The target was the [ribosomal protein bS18]-alanine N-acetyltransferase of Thermodesulfobacteriales, an enzyme that acetylates the amino terminus of a ribosomal protein. The site spanned a helix, several strands and the neighbouring loops, a surface on which aromatic and aliphatic side chains lay among charged ones.

Target sequence: MRIEDIRIRRARSSDLPQILAIEKESFPTPWSKEAFLKEFEKKNGVFLVIEEASEILGYICFWVIADEMHLANLAVRRDYRQKGLGKKLLEVALETAKRYGAKRALLEVRERNLAAIRLYQSLGFKFEGRRPRYYSDTGEDALLMGLSLT

The starting design was a minibinder of 74 residues: SLEEEIKELKKKLEQMKEEAMKYQGNSPEDNKEYDRRNEEAFHLLKYIYVLEDVLRRKMEERGEGRVPFFGNFQ

Predicted complex (target, then binder):
Amino acid sequence: MRIEDIRIRRARSSDLPQILAIEKESFPTPWSKEAFLKEFEKKNGVFLVIEEASEILGYICFWVIADEMHLANLAVRRDYRQKGLGKKLLEVALETAKRYGAKRALLEVRERNLAAIRLYQSLGFKFEGRRPRYYSDTGEDALLMGLSLT
Amino acid sequence: SLEEEIKELKKKLEQMKEEAMKYQGNSPEDNKEYDRRNEEAFHLLKYIYVLEDVLRRKMEERGEGRVPFFGNFQ
């Protein structure tokens, strides 16, 4: 992987076959194609990909509502994990949200998703609460985390 | 308003859940459609939760989301 070959850009519908493949390998209950298509229609939503030579390596979907950024989805292709791509996607997303007026970033994360929790903590996200049994597919609690975007 | 948007989305969510139920248990193809429609409904529900949290925080900033303890106010 070469730095000059890595690009973060807005997602296009033509990216969806690769995005769906990543989604299916990443989550117990993956988003459908229709769910991703609806994200292209949201006026308060931003949908970015990170790519190398036309290969989609990961993606992030987030919403800016009032002065809050809300992370909706973040995934990195399995063979490219632990190389900083998730952090890079989230950093660009946070900067984008700040430009749109966000003063905070907020998210829900599965209590057992330690890799994601560590990533969020590395960017300064802090625990703010819990939703019991939020994830009906696994029965997991959601941990609520937040970050100030001064 | 955010309240009006939440109300409308909750109505849409109930409609989606009702439509999904038409596919439950009829055939393997219908069960796949049921699952797909439920996933879409859950995606909408998550967005509704975010909107409700935003509304709640805006009300807390203005003091509208709490009932004050009367013994401590003038």
């Amino acid at each position: 992987m070469r730095i000059e070959d890595i690009r973060i850009r807005r997602a296009r519908s033509s990216d969806l076959p690769q995005i769906l493949a990543i989604e299916k390998e990443s989550f117990p209950t993956p988003w459908s194609k229709e769910a991703f298509l609806k994200e292209f229609e949201k006026k308060n939503g931003v949908f970015l990909v990170i790519e190398e030579a036309s290969e989609i390596l990961g993606y992030i979907c987030f919403w800016v509502i009032a002065d809050e950024m809300h992370l909706a989805n973040l995934a990195v292709r399995r063979d490219y994990r632990q190389k900083g791509l998730g952090k890079k996607l989230l950093e660009v997303a946070l900067e984008t949200a700040k430009r749109y007026g966000a003063k905070r970033a907020l998210l829900e994360v599965r209590e057992r998703n330690l890799a994601a929790i560590r990533l969020y903590q590395s960017l300064g996200f802090k625990f703010e609460g819990r939703r019991p049994r939020y994830y009906s597919d696994t029965g997991e609690d959601a941990l609520l985390m937040g970050l100030s975007l001064t | 308003s955010l309240e009006e948007e939440i109300k409308e989305l909750k109505k849409k969510l109930e409609q989606m859940k009702e439509e999904a139920m038409k596919y439950q248990g009829n055939s393997p193809e219908d069960n796949k459609e049921y699952d797909r429609r439920n996933e879409e409904a859950f995606h909408l529900l998550k967005y509704i939760y975010v909107l409700e949290d935003v509304l709640r925080r805006k009300m807390e900033e203005r003091g509208e989301g709490r009932v004050p303890f009367f013994g401590n106010f003038q």

All structures and binding outcomes described here were computed, and none was checked by experiment.

The binder engaged the site mainly through its second helix. Toward one end, binder R36 formed a salt bridge with target E34, and binder H43 rested against target W31 and A35 while hydrogen bonding to target E39. In the middle, binder Y47 lay against target K42 and W63, and binder V50, L51 and V54 covered a patch made of target W63, I65 and H70. Farther along, binder D53, R57 and K58 paired with target R131, E68 and D67, respectively.

In the first trial, the prediction for L51H was that binding went down relative to the starting design. The leucine, on the second helix, had made a hydrophobic contact with target I65, and with histidine there the binder could not be placed with confidence. A polar, flat imidazole was probably a poor substitute for an aliphatic partner to isoleucine. L51 was kept.

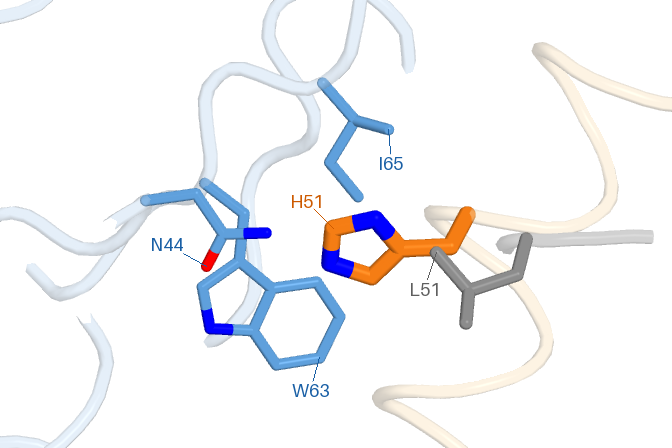
L51H laid onto the earlier pose, with the old side chain in gray, the new one in orange and target N44, W63 and I65 in blue. Only one of the repeated predictions is pictured each time, with dashes for its possible hydrogen bonds; only those that persist from model to model count as bonds in the text.

Adding L45F to the binder was expected to make binding tighter. Leucine at this position of the second helix had no steady partner, whereas the larger phenylalanine reached Y134 in a target loop. The pose shifted: binder F42 met target Y134 and Y135, binder Y49 hydrogen bonded to target R131, and binder K58 lost its salt bridge with target D67. The added aromatic packing and hydrogen bond plausibly outweighed that loss. This variant became the best design so far.

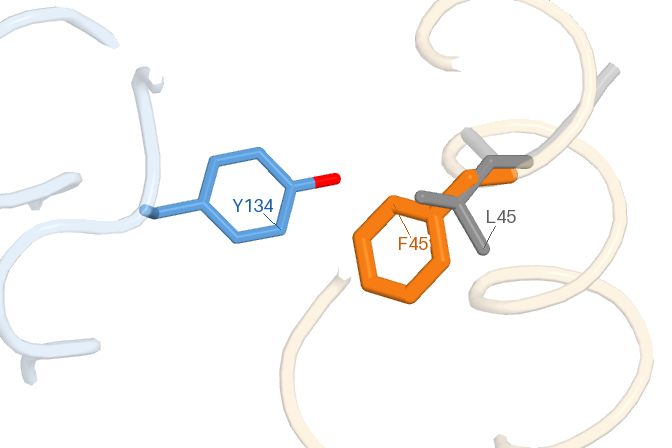
L45F beside target Y134.

There was reason to expect that Y47E made binding much weaker. The tyrosine had combined packing against target K42 and W63 with a hydrogen bond to target N44, and the glutamate variant had no reliable pose. A carboxylate can accept hydrogen bonds, but it offers no broad ring face and is costly to remove from water, which may explain the loss. The mutation was discarded.

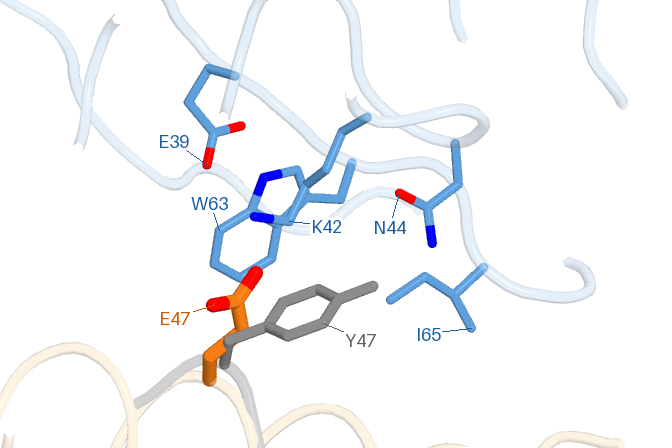
Y47E laid onto the earlier pose, with target E39, K42, N44, W63 and I65.

R57D was predicted to weaken binding greatly. Late in the second helix, the arginine had lain against target E68 and formed a salt bridge with it, despite the like charge of target R104 nearby. Aspartate might have seemed a match for R104, but no convincing complex emerged. The short acid presumably gave up the packing and turned attraction to E68 into repulsion. R57 stayed.

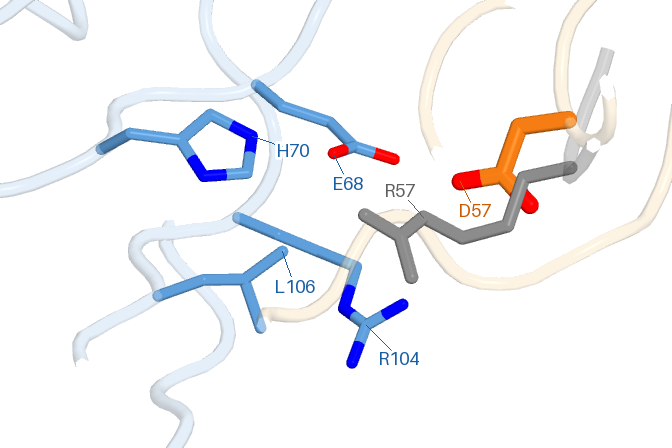
R57D superposed on the earlier pose, near target E68, H70, R104 and L106.

The next mutation was N72E, and its modelled effect was a looser hold on the target. The asparagine, in a loop near the binder's end, had only grazed target P132. Glutamate found no lasting partner, and elsewhere binder F42 lost its packing against target Y135. That indirect loss may have mattered, since the local contacts explained little. The mutation was not kept.

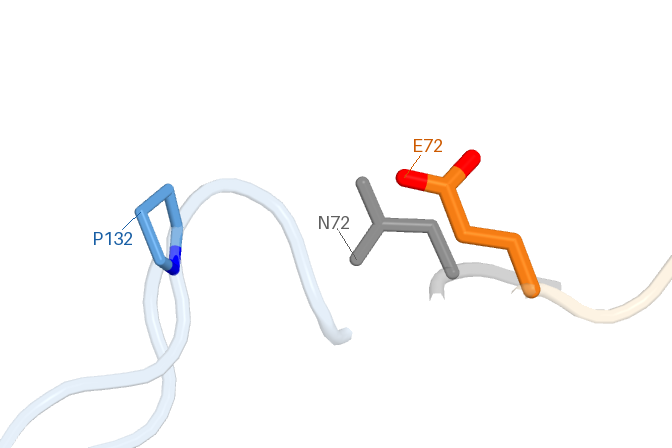
N72E with target P132.

On evaluation, the R57S binder was predicted to bind far more weakly than the best design so far, and it was set aside. Serine could supply neither the arginine's charge nor its reach toward target E68, and the pose became uncertain. Because serine is neutral, this trial suggested that repulsion was not the whole explanation for R57D: simply losing the arginine appeared costly.

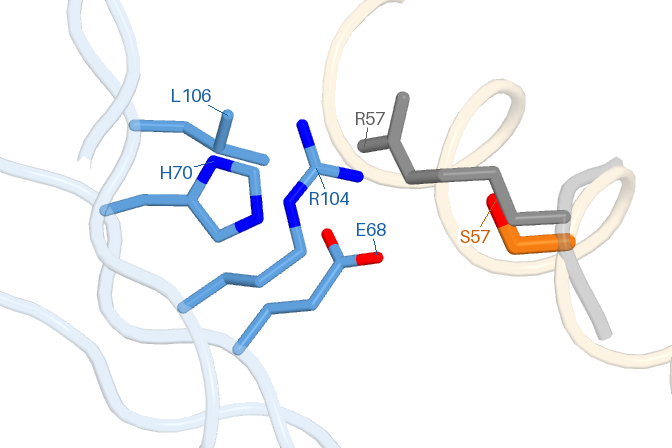
R57S laid onto the earlier pose, near target E68, H70, R104 and L106.

For L51W, the computed verdict was that binding fell sharply. The leucine's contact with target I65 gave way to a complex with no dependable arrangement. Tryptophan is amply hydrophobic, so its bulk and shape were the likelier difficulty. Taken with L51H, the result pointed to a preference for a moderate aliphatic side chain over either ring, and leucine remained.

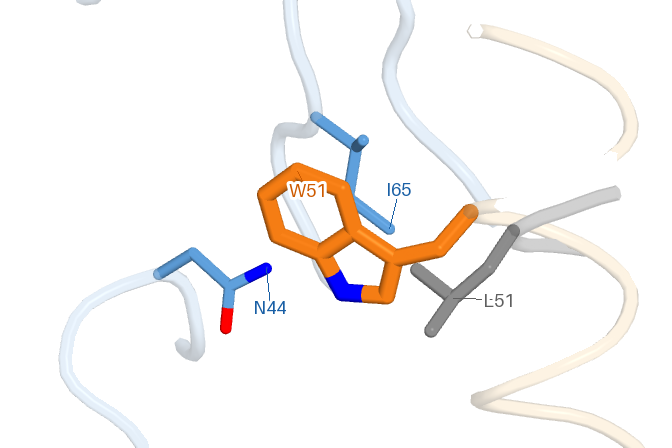
L51W superposed on the earlier pose, with target N44 and I65.

Introducing V54L was expected to make binding much weaker. The valine, about a helical turn beyond L51, had also rested on target I65, and the leucine variant could not be docked with confidence. Although the mutation added only one carbon, it lengthened the side chain and moved its branch point outward. The fit over I65 apparently left little room for that, and V54 was retained.

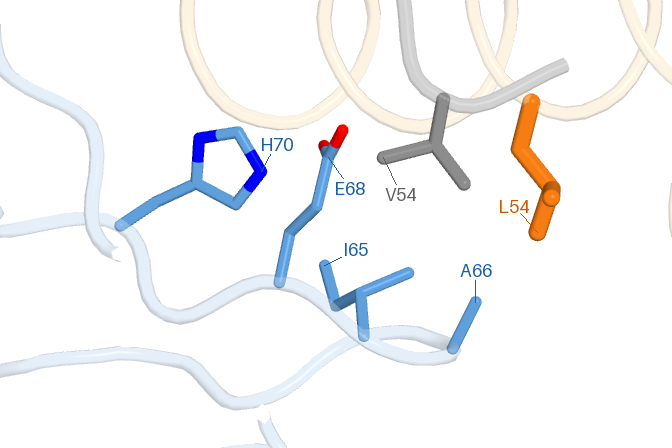
V54L laid onto the earlier pose, among target I65, A66, E68 and H70.

There were grounds to expect far weaker binding from H43K. In the best design so far, this histidine on the second helix had both packed against target W31 and hydrogen bonded to it. With lysine, no trustworthy pose was found, even though acidic target E39 lay nearby. A flexible chain ending in a charge probably could not reproduce the fit of a compact polar ring. The mutation was dropped.

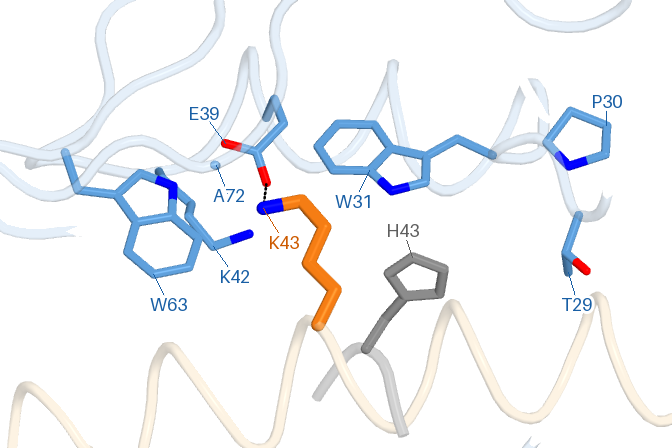
H43K superposed on the earlier pose, with target residues including W31, E39, K42 and W63.

The binder mutation E39G was predicted to improve binding. The glutamate, on the second helix, had leaned on target T29, while glycine only brushed the target loop of T29, P30, W31 and S32. Its neighbours changed partners: binder E40 exchanged a hydrogen bond to target S32 for a salt bridge with target K38, and binder F42 and K46 left target Y134 for target T29 and W63, respectively. Glycine usually costs a helix some stability, but removing the side chain may have let this helix settle better against the loop. E39G was carried forward with L45F.

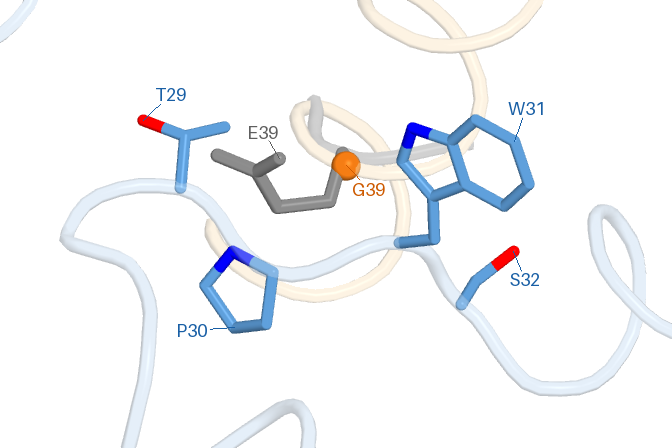
E39G, with the old binder laid onto the new pose beside target T29, P30, W31 and S32.

The following trial made the mutation G39K, with a looser hold as its predicted effect. Lysine replaced the glycine's light touch on the loop with packing against target T29. Binder D53 gained a salt bridge with target R131, but binder F42 lost target T29 and Y135, and binder K46 lost target W63. Long side chains of either charge had now fared worse than glycine, suggesting that size was what mattered here. G39 stayed.

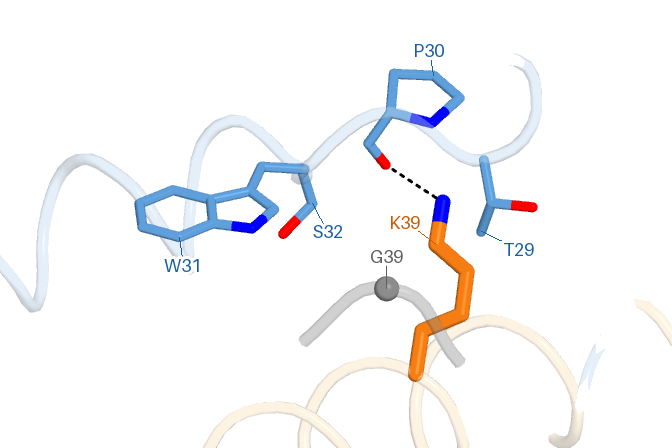
G39K beside target T29, P30, W31 and S32.

Y47E was evaluated again, now alongside E39G/L45F, and this binder was computed to bind far more weakly than the best design so far. The tyrosine had still lain against target W63 and hydrogen bonded to target N44, and glutamate again left the pose unresolved. The rearrangement around binder G39 had evidently not made the tyrosine dispensable, so it was kept.

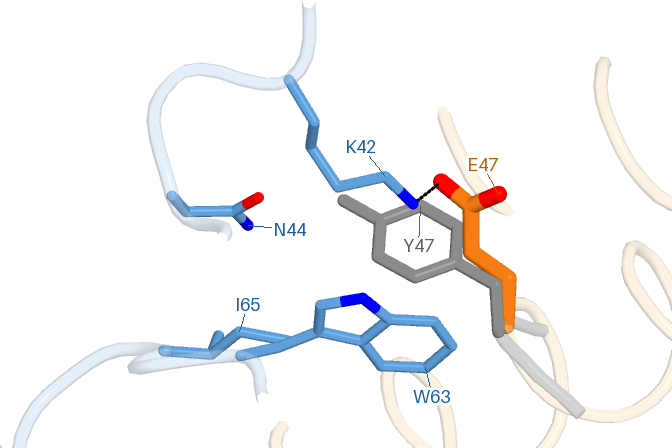
Y47E with target K42, N44, W63 and I65.

The prediction for H43M was that binding dropped steeply. By this stage the histidine was nestled against target W31, A35 and K38 and hydrogen bonded to target E39. Methionine preserved only the W31 contact, while binder F42 parted from target T29 and binder Y49 from target E108. Hydrophobic contact with the tryptophan seemed insufficient without the ring's shape and polar nitrogens, and the mutation was rejected.

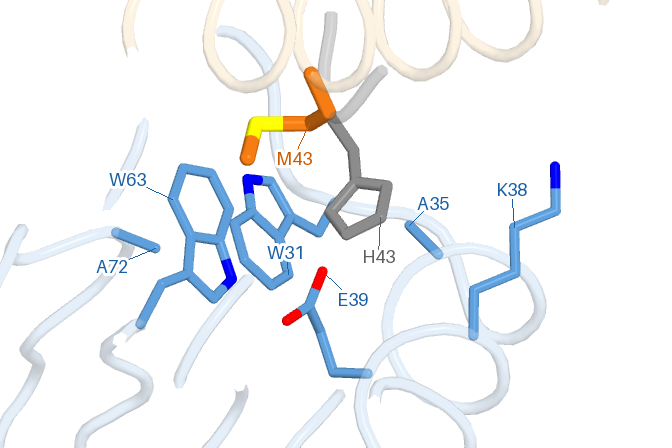
H43M among target W31, A35, K38, E39, W63 and A72.

Adding A41I to the binder was expected to tighten binding. Neither alanine nor isoleucine at this position of the second helix touched the target consistently, and the only change in contacts elsewhere was that binder F42 left target T29. The contacts did not explain the gain, although an effect on the binder's own packing was conceivable. The best design so far now carried E39G/A41I/L45F.

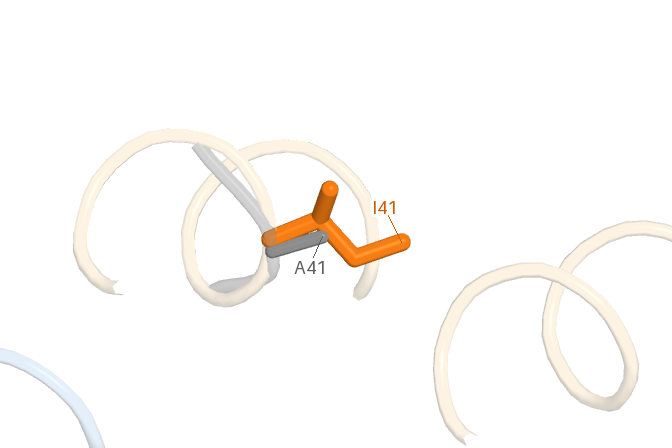
A41I, with no target residue close enough to be drawn.

There was reason to expect that K46R made binding weaker. The lysine, midway along the second helix, had lain against target W63 and A72 and formed a salt bridge with target E108. Arginine kept W63 and the salt bridge, but traded A72 for a hydrogen bond to the backbone of target L71. Binder D53 also gained a salt bridge with target R131, whereas binder H43 lost target K38 and binder Y49 lost target E108. The broader guanidinium group may have disturbed more packing than the new polar contacts repaid. K46 was retained.

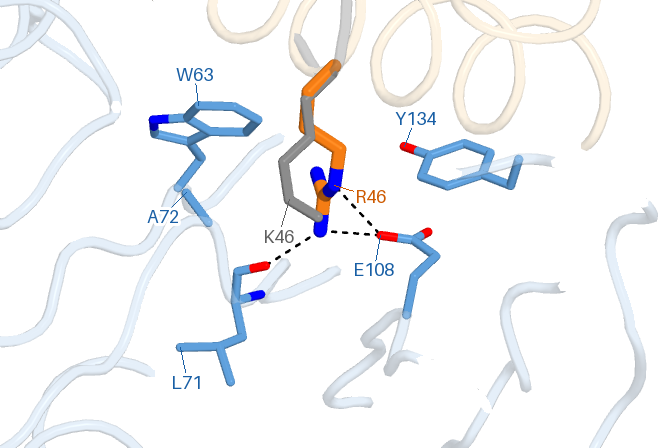
K46R with target W63, L71, A72, E108 and Y134.

H43I was predicted to weaken binding severely. Like methionine, isoleucine held on to target W31 but lost target A35, K38 and the hydrogen bond to target E39. Binder E40 swapped its salt bridge with target K38 for a hydrogen bond to target S32, and binder Y49 and V54 lost target E108 and H70, respectively. Binder F42 gained target Y134, while binder E61 approached the like charge of target D67. Histidine, which was kept, seemed to help seat the whole helix.

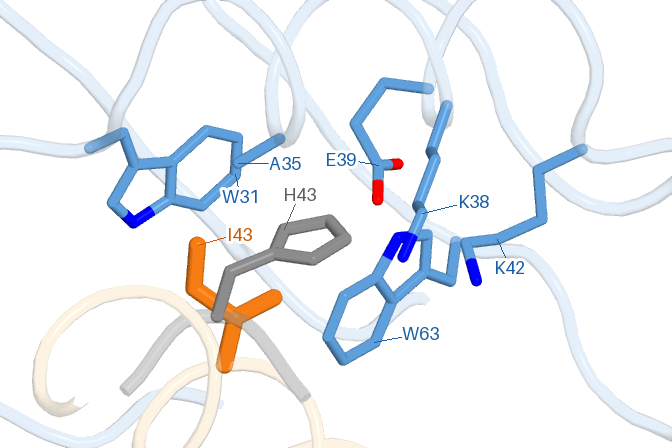
H43I among target W31, A35, K38, E39, K42 and W63.

With the mutation R57Y, the modelled hold on the target was much looser. In place of the arginine's packing and salt bridge with target E68, tyrosine merely skimmed target D67 and E68. Binder D53 came near the like charge of target E68, and binder V54 lost contact with target H70. As with aspartate and serine, the likely deficit was a long, positively charged partner for E68. The mutation was not adopted.

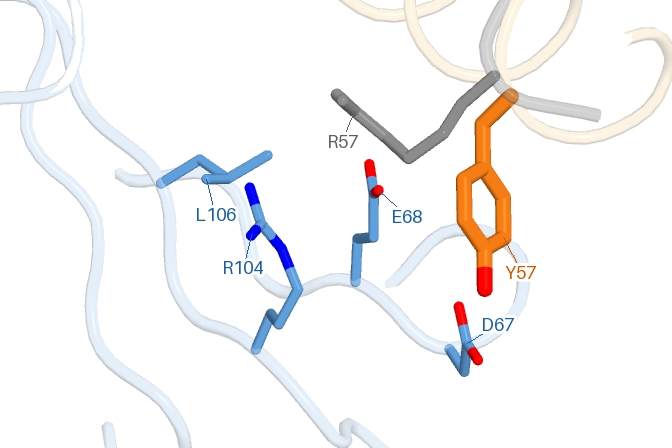
R57Y near target D67, E68, R104 and L106.

The best design overall carried E39G/A41I/L45F. It was predicted to bind far better than the starting design, and its interface was modelled with confidence.

Final sequence: SLEEEIKELKKKLEQMKEEAMKYQGNSPEDNKEYDRRNGEIFHLFKYIYVLEDVLRRKMEERGEGRVPFFGNFQ

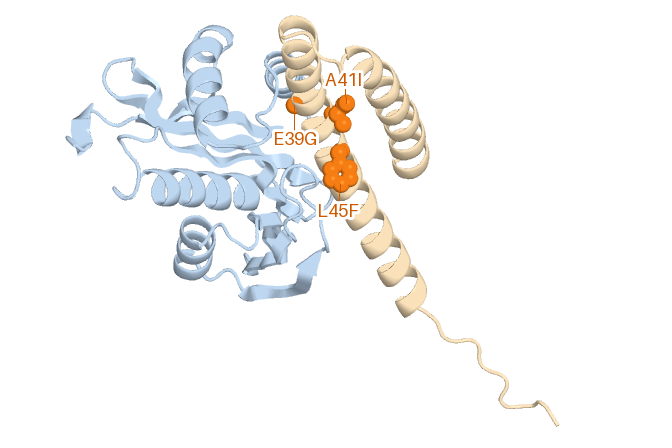
The whole final complex, with the target in pale blue, the binder in pale orange and the side chains that differ from the start as orange spheres.

Taken together, the predictions favored a helix with rings at its centre, closely fitted aliphatic residues beyond them and salt bridges toward both ends. Binder position 43 was best served by histidine, which joined packing on target W31, A35 and K38 to a hydrogen bond with target E39. Position 47 favored tyrosine, with its ring on target K42 and W63 and a hydrogen bond to target N44. Leucine at 51 and valine at 54 suited target I65, lysine at 46 suited target W63, A72 and E108, and arginine at 57 suited target E68. Binder R36, E40, F42, Y49 and V50 also contributed contacts, but their preferences were not tested.

The predicted gains came from around this core: an aromatic ring at binder position 45 to reach target Y134, glycine at 39 beside the target's T29 loop and, for unclear reasons, isoleucine at 41. The predictions disfavored long side chains at 39, lysine or purely hydrophobic replacements at 43, an acid at 47 or 72, rings at 51 and loss of the arginine at 57. Even the conservative mutations V54L and K46R were disfavored, which suggested that this site selected for side-chain shape as well as chemical class.